Binder design against a DUF4019 domain-containing protein from the Telluria group

Target sequence: MRRHINMFILPLLLCAAATSLAKGPQLASITDAQAAKIDAELQVKTTNKALEQAVAEAAPTIAPFLKANSCLGGYDASALNVYAAPGKTYPNNNYIGGPLPTMRRHTKGECATVVRIHGWDMPAKNALRFEVVYVSDSSGESGKSRHELQRQASGEWLFRK

Starting minibinder: LENEEVNIYIKYTDGSGIEHEHWARVTLKELEETIEMFKGNPELTFEIFIILEDGTLVKVAER

Predicted structure:
């Protein structure tokens, strides 16, 4: 009787639940609805096929970047360096490139919601620009950021700014 | 006076070259704290405005 109770099922379930909640950088936890909104906004449909293809290729970089950046409390952004192009560095101190540091009335422990990803443009064959709009669900404060990615020789798109 | 609220607009470029715009409604105390935060970060270029009721922007800080 005790051997069947000690089978691996219970510890594995507890470990899986704990690790899924603790995996992000030390950020507020993004909600499923917030994450899904980012993914939906990256489903770009346009008559410009080169732009549509570039967005689709860059989405695997843009989505996790925005999911992290919407949750940063404003100081250590070094976890974003995995998305950075050569010559770009996200600091481990004094980062205000995310929305939350300027949202003074935002409820602590909550991420900002990405409400729109738009303004898509290709200033060059290997460059992709966009704007992201964040809103605090708790305060109504909003922020907008303009980004540019560079396509690497590997085919990977990485943030230049 | 410190509890009085204003609408603000901030236009800034961070040390990584990312351009940002920010809109908020804040107390005058919170605006002062925001100005101090921006002035305390030497890598920022910025303009901070109060938005008047008629939509006019009044610049209150910059670098």
């Amino acid at each position: 009787m005790r051997r069947h109770i000690n089978m691996f099922i219970l510890p594995l379930l507890l470990c899986a639940a704990a690790t899924s909640l603790a995996k992000g950088p030390q950020l507020a936890s993004i909600t499923d609805a917030q994450a899904a909104k980012i993914d939906a906004e990256l489903q770009v449909k346009t008559t410009n096929k080169a732009l549509e293809q570039a967005v689709a290729e860059a989405a695997p970089t843009i989505a996790p970047f925005l999911k992290a950046n919407s949750c940063l409390g404003g100081y250590d952004a070094s976890a974003l360096n995995v998305y950075a192009a050569p010559g770009k560095t996200y600091p481990n101190n004094n980062y205000i490139g995310g929305p939350l540091p300027t949202m003074r009335r935002h409820t602590k422990g909550e991420c900002a919601t990405v409400v729109r990803i738009h303004g898509w443009d290709m200033p060059a064959k290997n460059a992709l620009r966009f704007e992201v709009v964040y809103v605090s669900d708790s305060s109504g404060e909003s922020g907008k950021s303009r980004h540019e990615l560079q396509r690497q020789a590997s085919g990977e798109w990485l943030f230049r700014k | 006076l410190e509890n009085e609220e204003v609408n603000i607009y901030i236009k800034y470029t961070d040390g990584s070259g990312i351009e940002h715009e920010h809109w908020a409604r804040v107390t005058l105390k919170e605006l002062e704290e925001t100005i101090e935060m921006f002035k305390g970060n030497p890598e920022l270029t910025f303009e901070i405005f109060i938005i008047l009721e008629d939509g006019t922007l009044v610049k209150v800080a910059e670098r």

Every structure and binding change here is a computer prediction, not an experimental observation.

1. Q: Can the Asp14 to His mutant out-bind the starting design? A: No, it is predicted to fall short. Asp14, in the binder's first strand, only grazes target Gly97. With histidine the model finds no reliable binding arrangement, so the contacts cannot explain the loss.

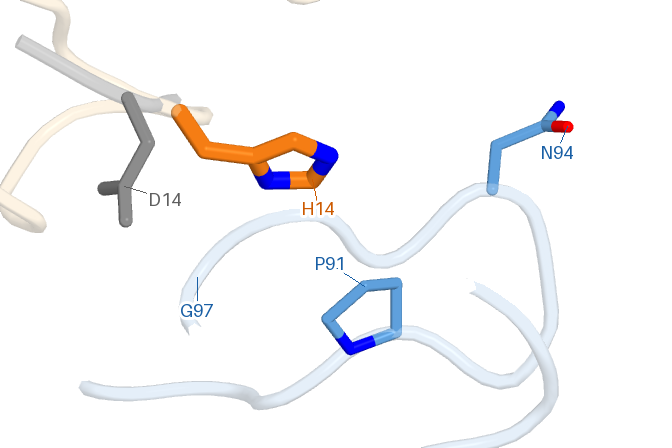
Asp14 to His near target Pro91, Asn94 and Gly97, with the old side chain gray, the new one orange and target residues blue. Each close-up shows one of several predicted models, with close polar atoms joined by dashes; only those that persist from model to model count as bonds in the text.

2. Q: Is Glu19 to Tyr, together with Glu21 to Ala, an upgrade? A: No, a large predicted downgrade. These second-strand glutamates form backbone hydrogen bonds and salt bridges with target Arg146 and Lys144, respectively. The mutant cannot be placed with confidence. Removing both acids beside this basic patch may be responsible, but neither edit is isolated.

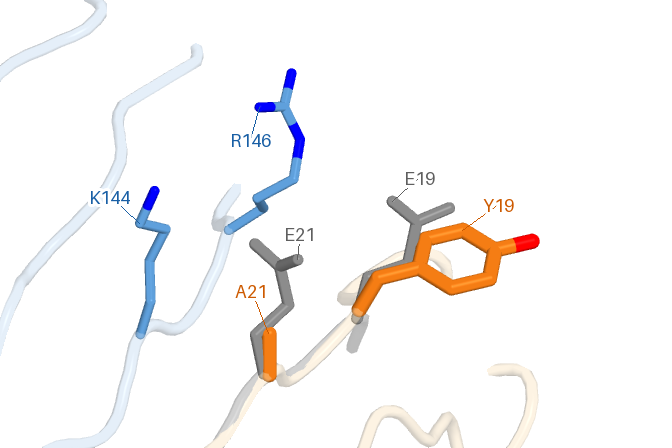
Glu19 to Tyr and Glu21 to Ala, laid onto the earlier design's pose, with target Lys144 and Arg146.

3. Q: How does the Asp14 to Leu mutant bind compared with the starting design? A: More weakly, the model predicts. Leucine trades a glancing contact with target Gly97 for packing against Tyr95, and binder Glu21 settles against target Lys144. Since histidine also loses, aspartate's small size or charge may matter more than added contact.

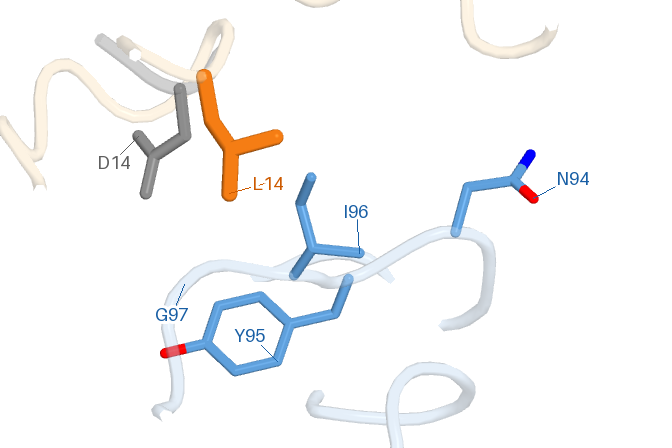
Asp14 to Leu beside target Tyr95, Ile96 and Gly97.

4. Q: Does the mutant with Ile18 to Thr and Glu53 to Asp bind less or more avidly than the starting design? A: Far more avidly, by prediction, and both edits carry forward. In the second strand, Ile18 lies against target His147 and Lys161. Threonine keeps the Lys161 contact and hydrogen-bonds to target Lys88, so a small polar group plausibly suits these lysines. Binder loop position 53 makes no lasting contact either way, though its contribution cannot be excluded.

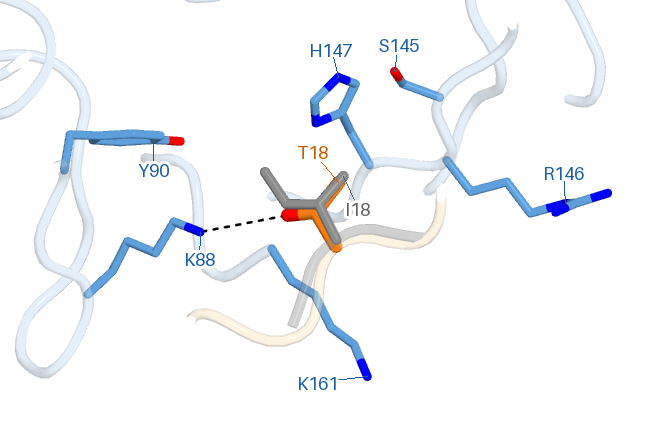
Ile18 to Thr among target Lys88, His147 and Lys161.

5. Q: Suppose we change Glu33 to Asn. Would the best design so far become a poorer binder? A: No, it is predicted to be about as good, and the edit is not kept. Glu33, in the binder's first helix, rests against target Arg104 and forms a salt bridge with it, while neutral asparagine only brushes it. The binder shifts, and its Arg25 loses a backbone hydrogen bond to target Arg105. The salt bridge appears dispensable.

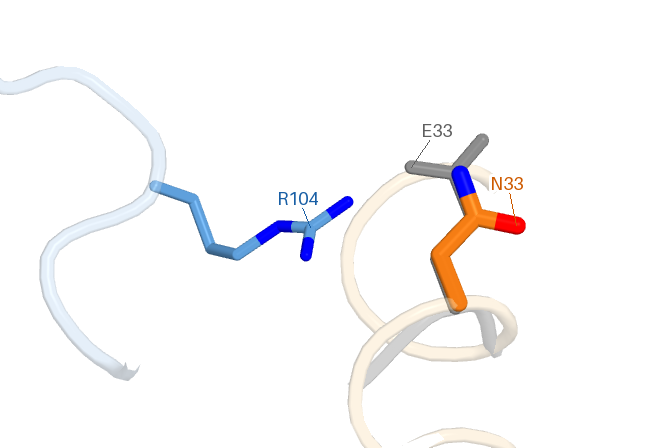
Glu33 to Asn beside target Arg104.

6. Q: Would adding Glu5 to Asp and Glu33 to Asn improve the best design so far? A: No, the predicted change is lateral, so neither stays. The shorter acid at loop position 5 preserves the salt bridge to target Arg105, which binder Glu30 now also leans against. Asn33 again gives up the bridge to target Arg104 at no evident cost.

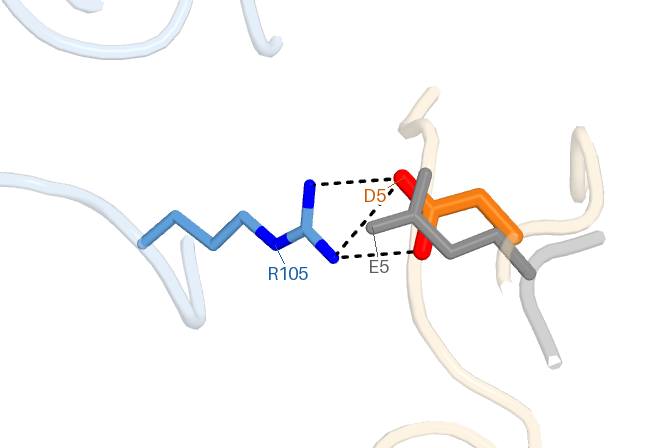
Glu5 to Asp beside target Arg105.

7. Q: Can the Ser16 to Met mutant out-bind the best design so far? A: Yes, the model says it can, and Met16 stays. Serine, in the loop between the binder's first two strands, touches and hydrogen-bonds to target Lys88. Methionine gives up that bond but lies along Lys88, Thr89 and Tyr90. The binder shifts, bringing its Thr18 against target His147. The broader nonpolar contact probably outweighs the lost bond.

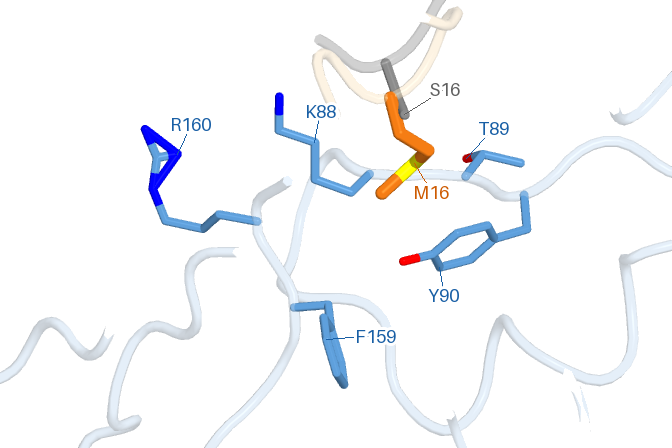
Ser16 to Met against target Lys88, Thr89 and Tyr90.

8. Q: Is Trp23 to Arg, with Arg25 to Val, an upgrade? A: No, more of a predicted sidegrade, and both are dropped. In the second strand, Arg23 keeps the backbone pairing with target Ser142 but loses tryptophan's packing against Lys144. Val25 loses a faint contact with target Arg105. As the binder shifts, its Tyr12 and His22 reach target Pro101, perhaps offsetting losses that include binder Glu5's salt bridge.

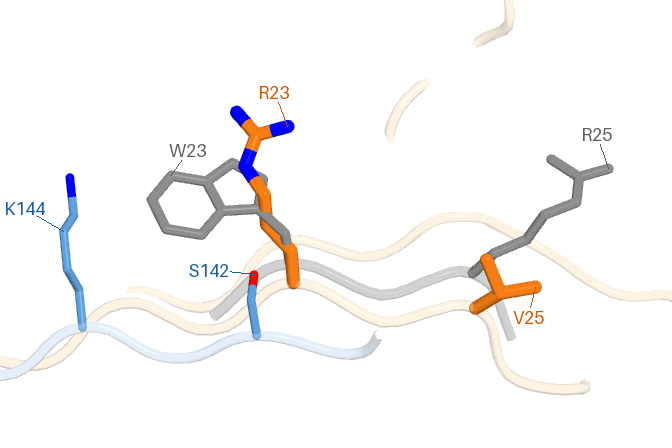
Trp23 to Arg and Arg25 to Val, with target Ser142 and Lys144.

9. Q: How does the Thr18 to Tyr mutant bind compared with the best design so far? A: It is predicted to bind more weakly. Tyrosine keeps threonine's contacts with target His147 and Lys161 and adds packing and a hydrogen bond with Tyr90. Binder Asp14 also gains a hydrogen bond to target Tyr95. These gains do not explain the loss, although the site may favor a smaller residue.

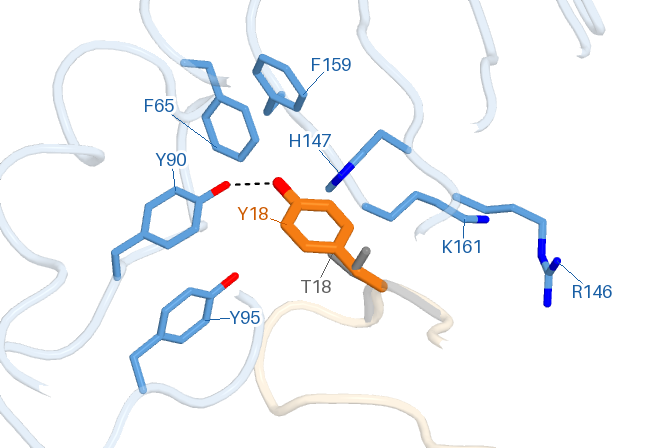
Thr18 to Tyr among target Tyr90, His147 and Lys161.

10. Q: Does the Glu21 to Lys mutant bind less or more avidly than the best design so far? A: About equally, in the model, so Glu21 stays. Lysine keeps the backbone pairing with target Lys144, but the salt bridges from binder positions 19 and 21 to target Arg146 disappear. Glu21 also sits near the target's like-charged Glu131, so relief of that repulsion may compensate.

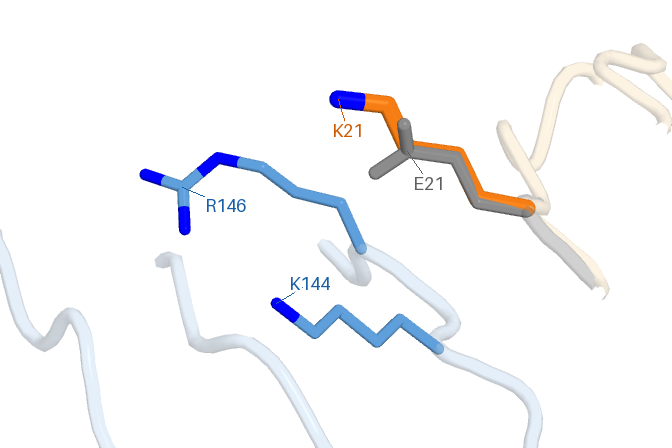
Glu21 to Lys near target Lys144 and Arg146.

11. Q: Suppose we combine Asp14 to Leu with Glu33 to Asp. Would the binder become poorer? A: Yes, poorer by prediction than the best design so far. Leu14 skims target Ile96 instead of Gly97, and Asp33 loses the bridge to target Arg104, only grazing Arg105. The binder shifts, and its Tyr12 loses a hydrogen bond to target Ile96. Leucine's earlier loss makes it a suspect, but Asp33 is not tested alone.

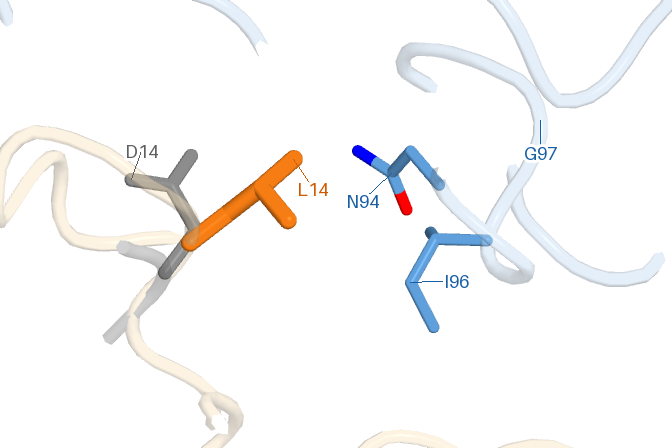
Asp14 to Leu near target Asn94, Ile96 and Gly97.

12. Q: Would adding Glu5 to Pro and Glu19 to Asp improve the best design so far? A: Yes, a predicted improvement, and both carry forward. Pro5 loses the salt bridge to target Arg105. Asp19 loses its bridge to target Arg146 but keeps their backbone pairing. Binder Ile10 now meets target Thr102, while binder His22 moves its packing from target Thr102 and Met103 to Pro99 and Gly143. This repacking, or proline stiffening the loop, might help, but neither edit can be credited alone.

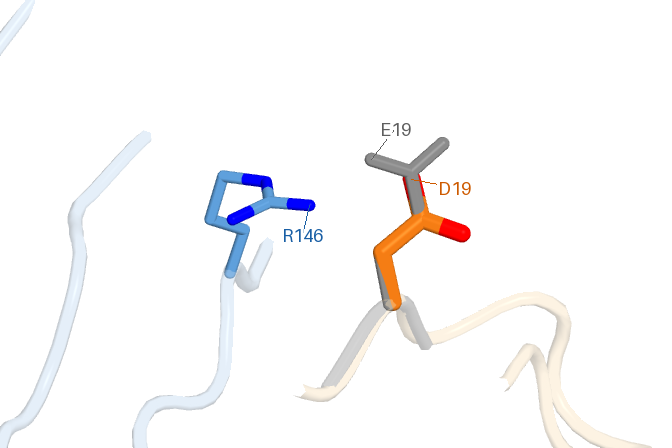
Glu19 to Asp beside target Arg146.

13. Q: Can the Phe38 to Ala mutant out-bind the best design so far? A: No, it is expected to fall short. From the first helix, Phe38 covers target Ile96 and Thr102, which alanine is too short to reach. Losing that nonpolar cover probably costs more than binder Tyr12 recovers through new contacts with target Gly98 and Pro101.

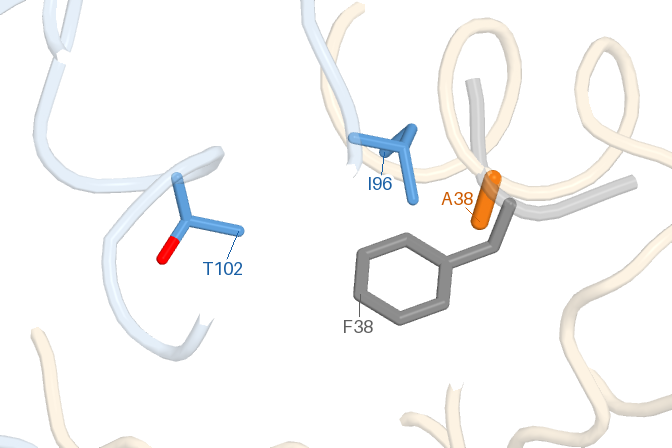
Phe38 to Ala beside target Ile96 and Thr102.

14. Q: Is His22 to Phe an upgrade? A: No, a predicted downgrade. His22, in the second strand, nestles against target Pro99 and Gly143 and hydrogen-bonds to Thr102. Phenylalanine instead touches Thr102, Met103, Glu141 and Ser142, while binder Ile10 and Arg25 lose contacts. Its ring cannot make that hydrogen bond, suggesting this site needs polarity as well as shape.

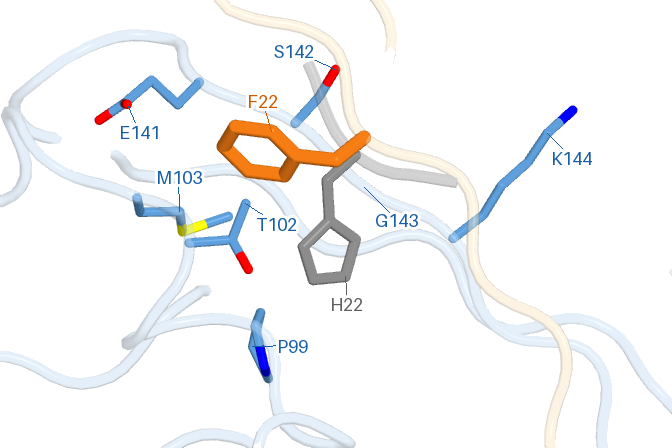
His22 to Phe among target Pro99, Thr102, Met103 and Glu141.

15. Q: How does the Arg25 to Glu mutant bind compared with the best design so far? A: Much the same, the model predicts, so the edit is dropped. Both residues rest against target Arg105 and hydrogen-bond to Glu141 through their own backbone. Charge seems to matter little here.

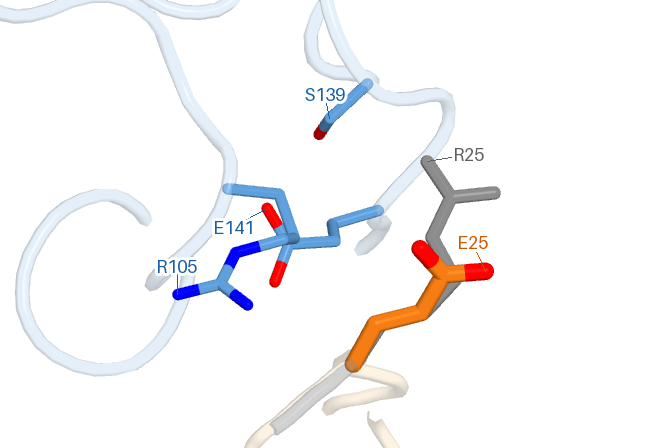
Arg25 to Glu near target Arg105 and Glu141.

16. Q: Does the Tyr12 to Pro mutant bind less or more avidly than the best design so far? A: Less avidly, by prediction. Tyr12, in the first strand, lies against target Ile96 and hydrogen-bonds to its backbone. Proline touches Tyr95 instead, and the shifted binder loses contacts with target Gly97, Pro99 and Thr102. Lacking a backbone NH, proline may also disrupt the strand.

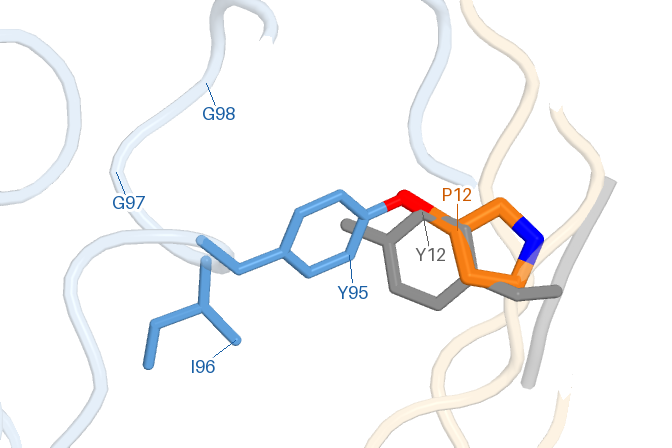
Tyr12 to Pro near target Tyr95 and Ile96.

17. Q: Suppose we make Arg25 to Gln and Met37 to Gln. Would the binder become poorer? A: No, it is predicted to match the best design so far, and neither edit stays. Gln25 keeps arginine's contacts and adds others, including a hydrogen bond to target Ser139's backbone. In the first helix, Gln37 trades methionine's packing against target Ile96 and Pro101 for contact and a hydrogen bond with Tyr75. Gains and losses may cancel.

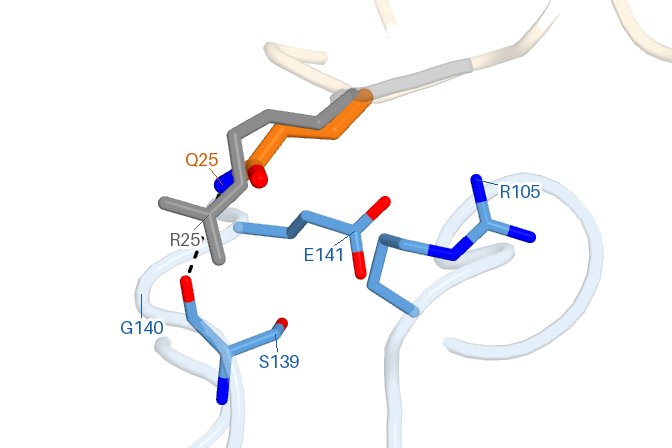
Arg25 to Gln near target Arg105, Ser139 and Glu141.

The best design overall is mutant 12, which carries Pro5, Met16, Thr18, Asp19 and Asp53 and is predicted to bind far better than the start.

Final sequence: LENEPVNIYIKYTDGMGTDHEHWARVTLKELEETIEMFKGNPELTFEIFIILDDGTLVKVAER

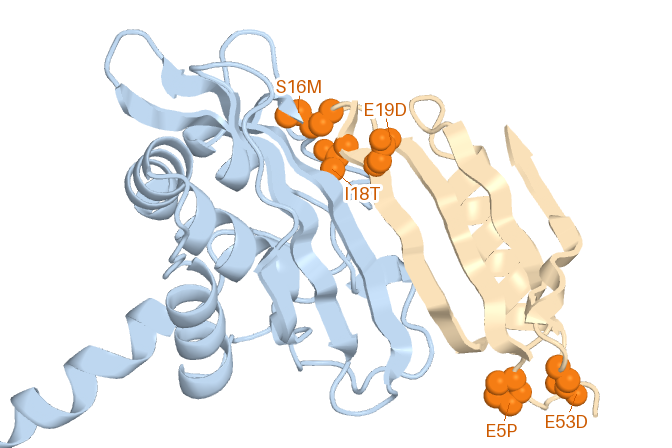
The final complex, with the target pale blue, the binder pale orange and side chains that differ from the start as orange spheres.

What does this target want? The predictions favor a strand whose positions 19, 21 and 23 pair through the backbone with target Arg146, Lys144 and Ser142. Around it they favor a long nonpolar Met16 along target Lys88 to Tyr90, a small Thr18 by target His147 and Lys161, a polar His22 bonding to target Thr102, and aromatic Tyr12 and Phe38 over target Ile96.

Binder Glu30 and Glu33 pair with target Arg105 and Arg104, but the salt bridges tested seem individually expendable, and position 25 tolerates varied side chains. The predictions argue against histidine or leucine at 14, tyrosine at 18, phenylalanine at 22, proline at 12, alanine at 38, and replacing the acids at 19 and 21 together with tyrosine and alanine.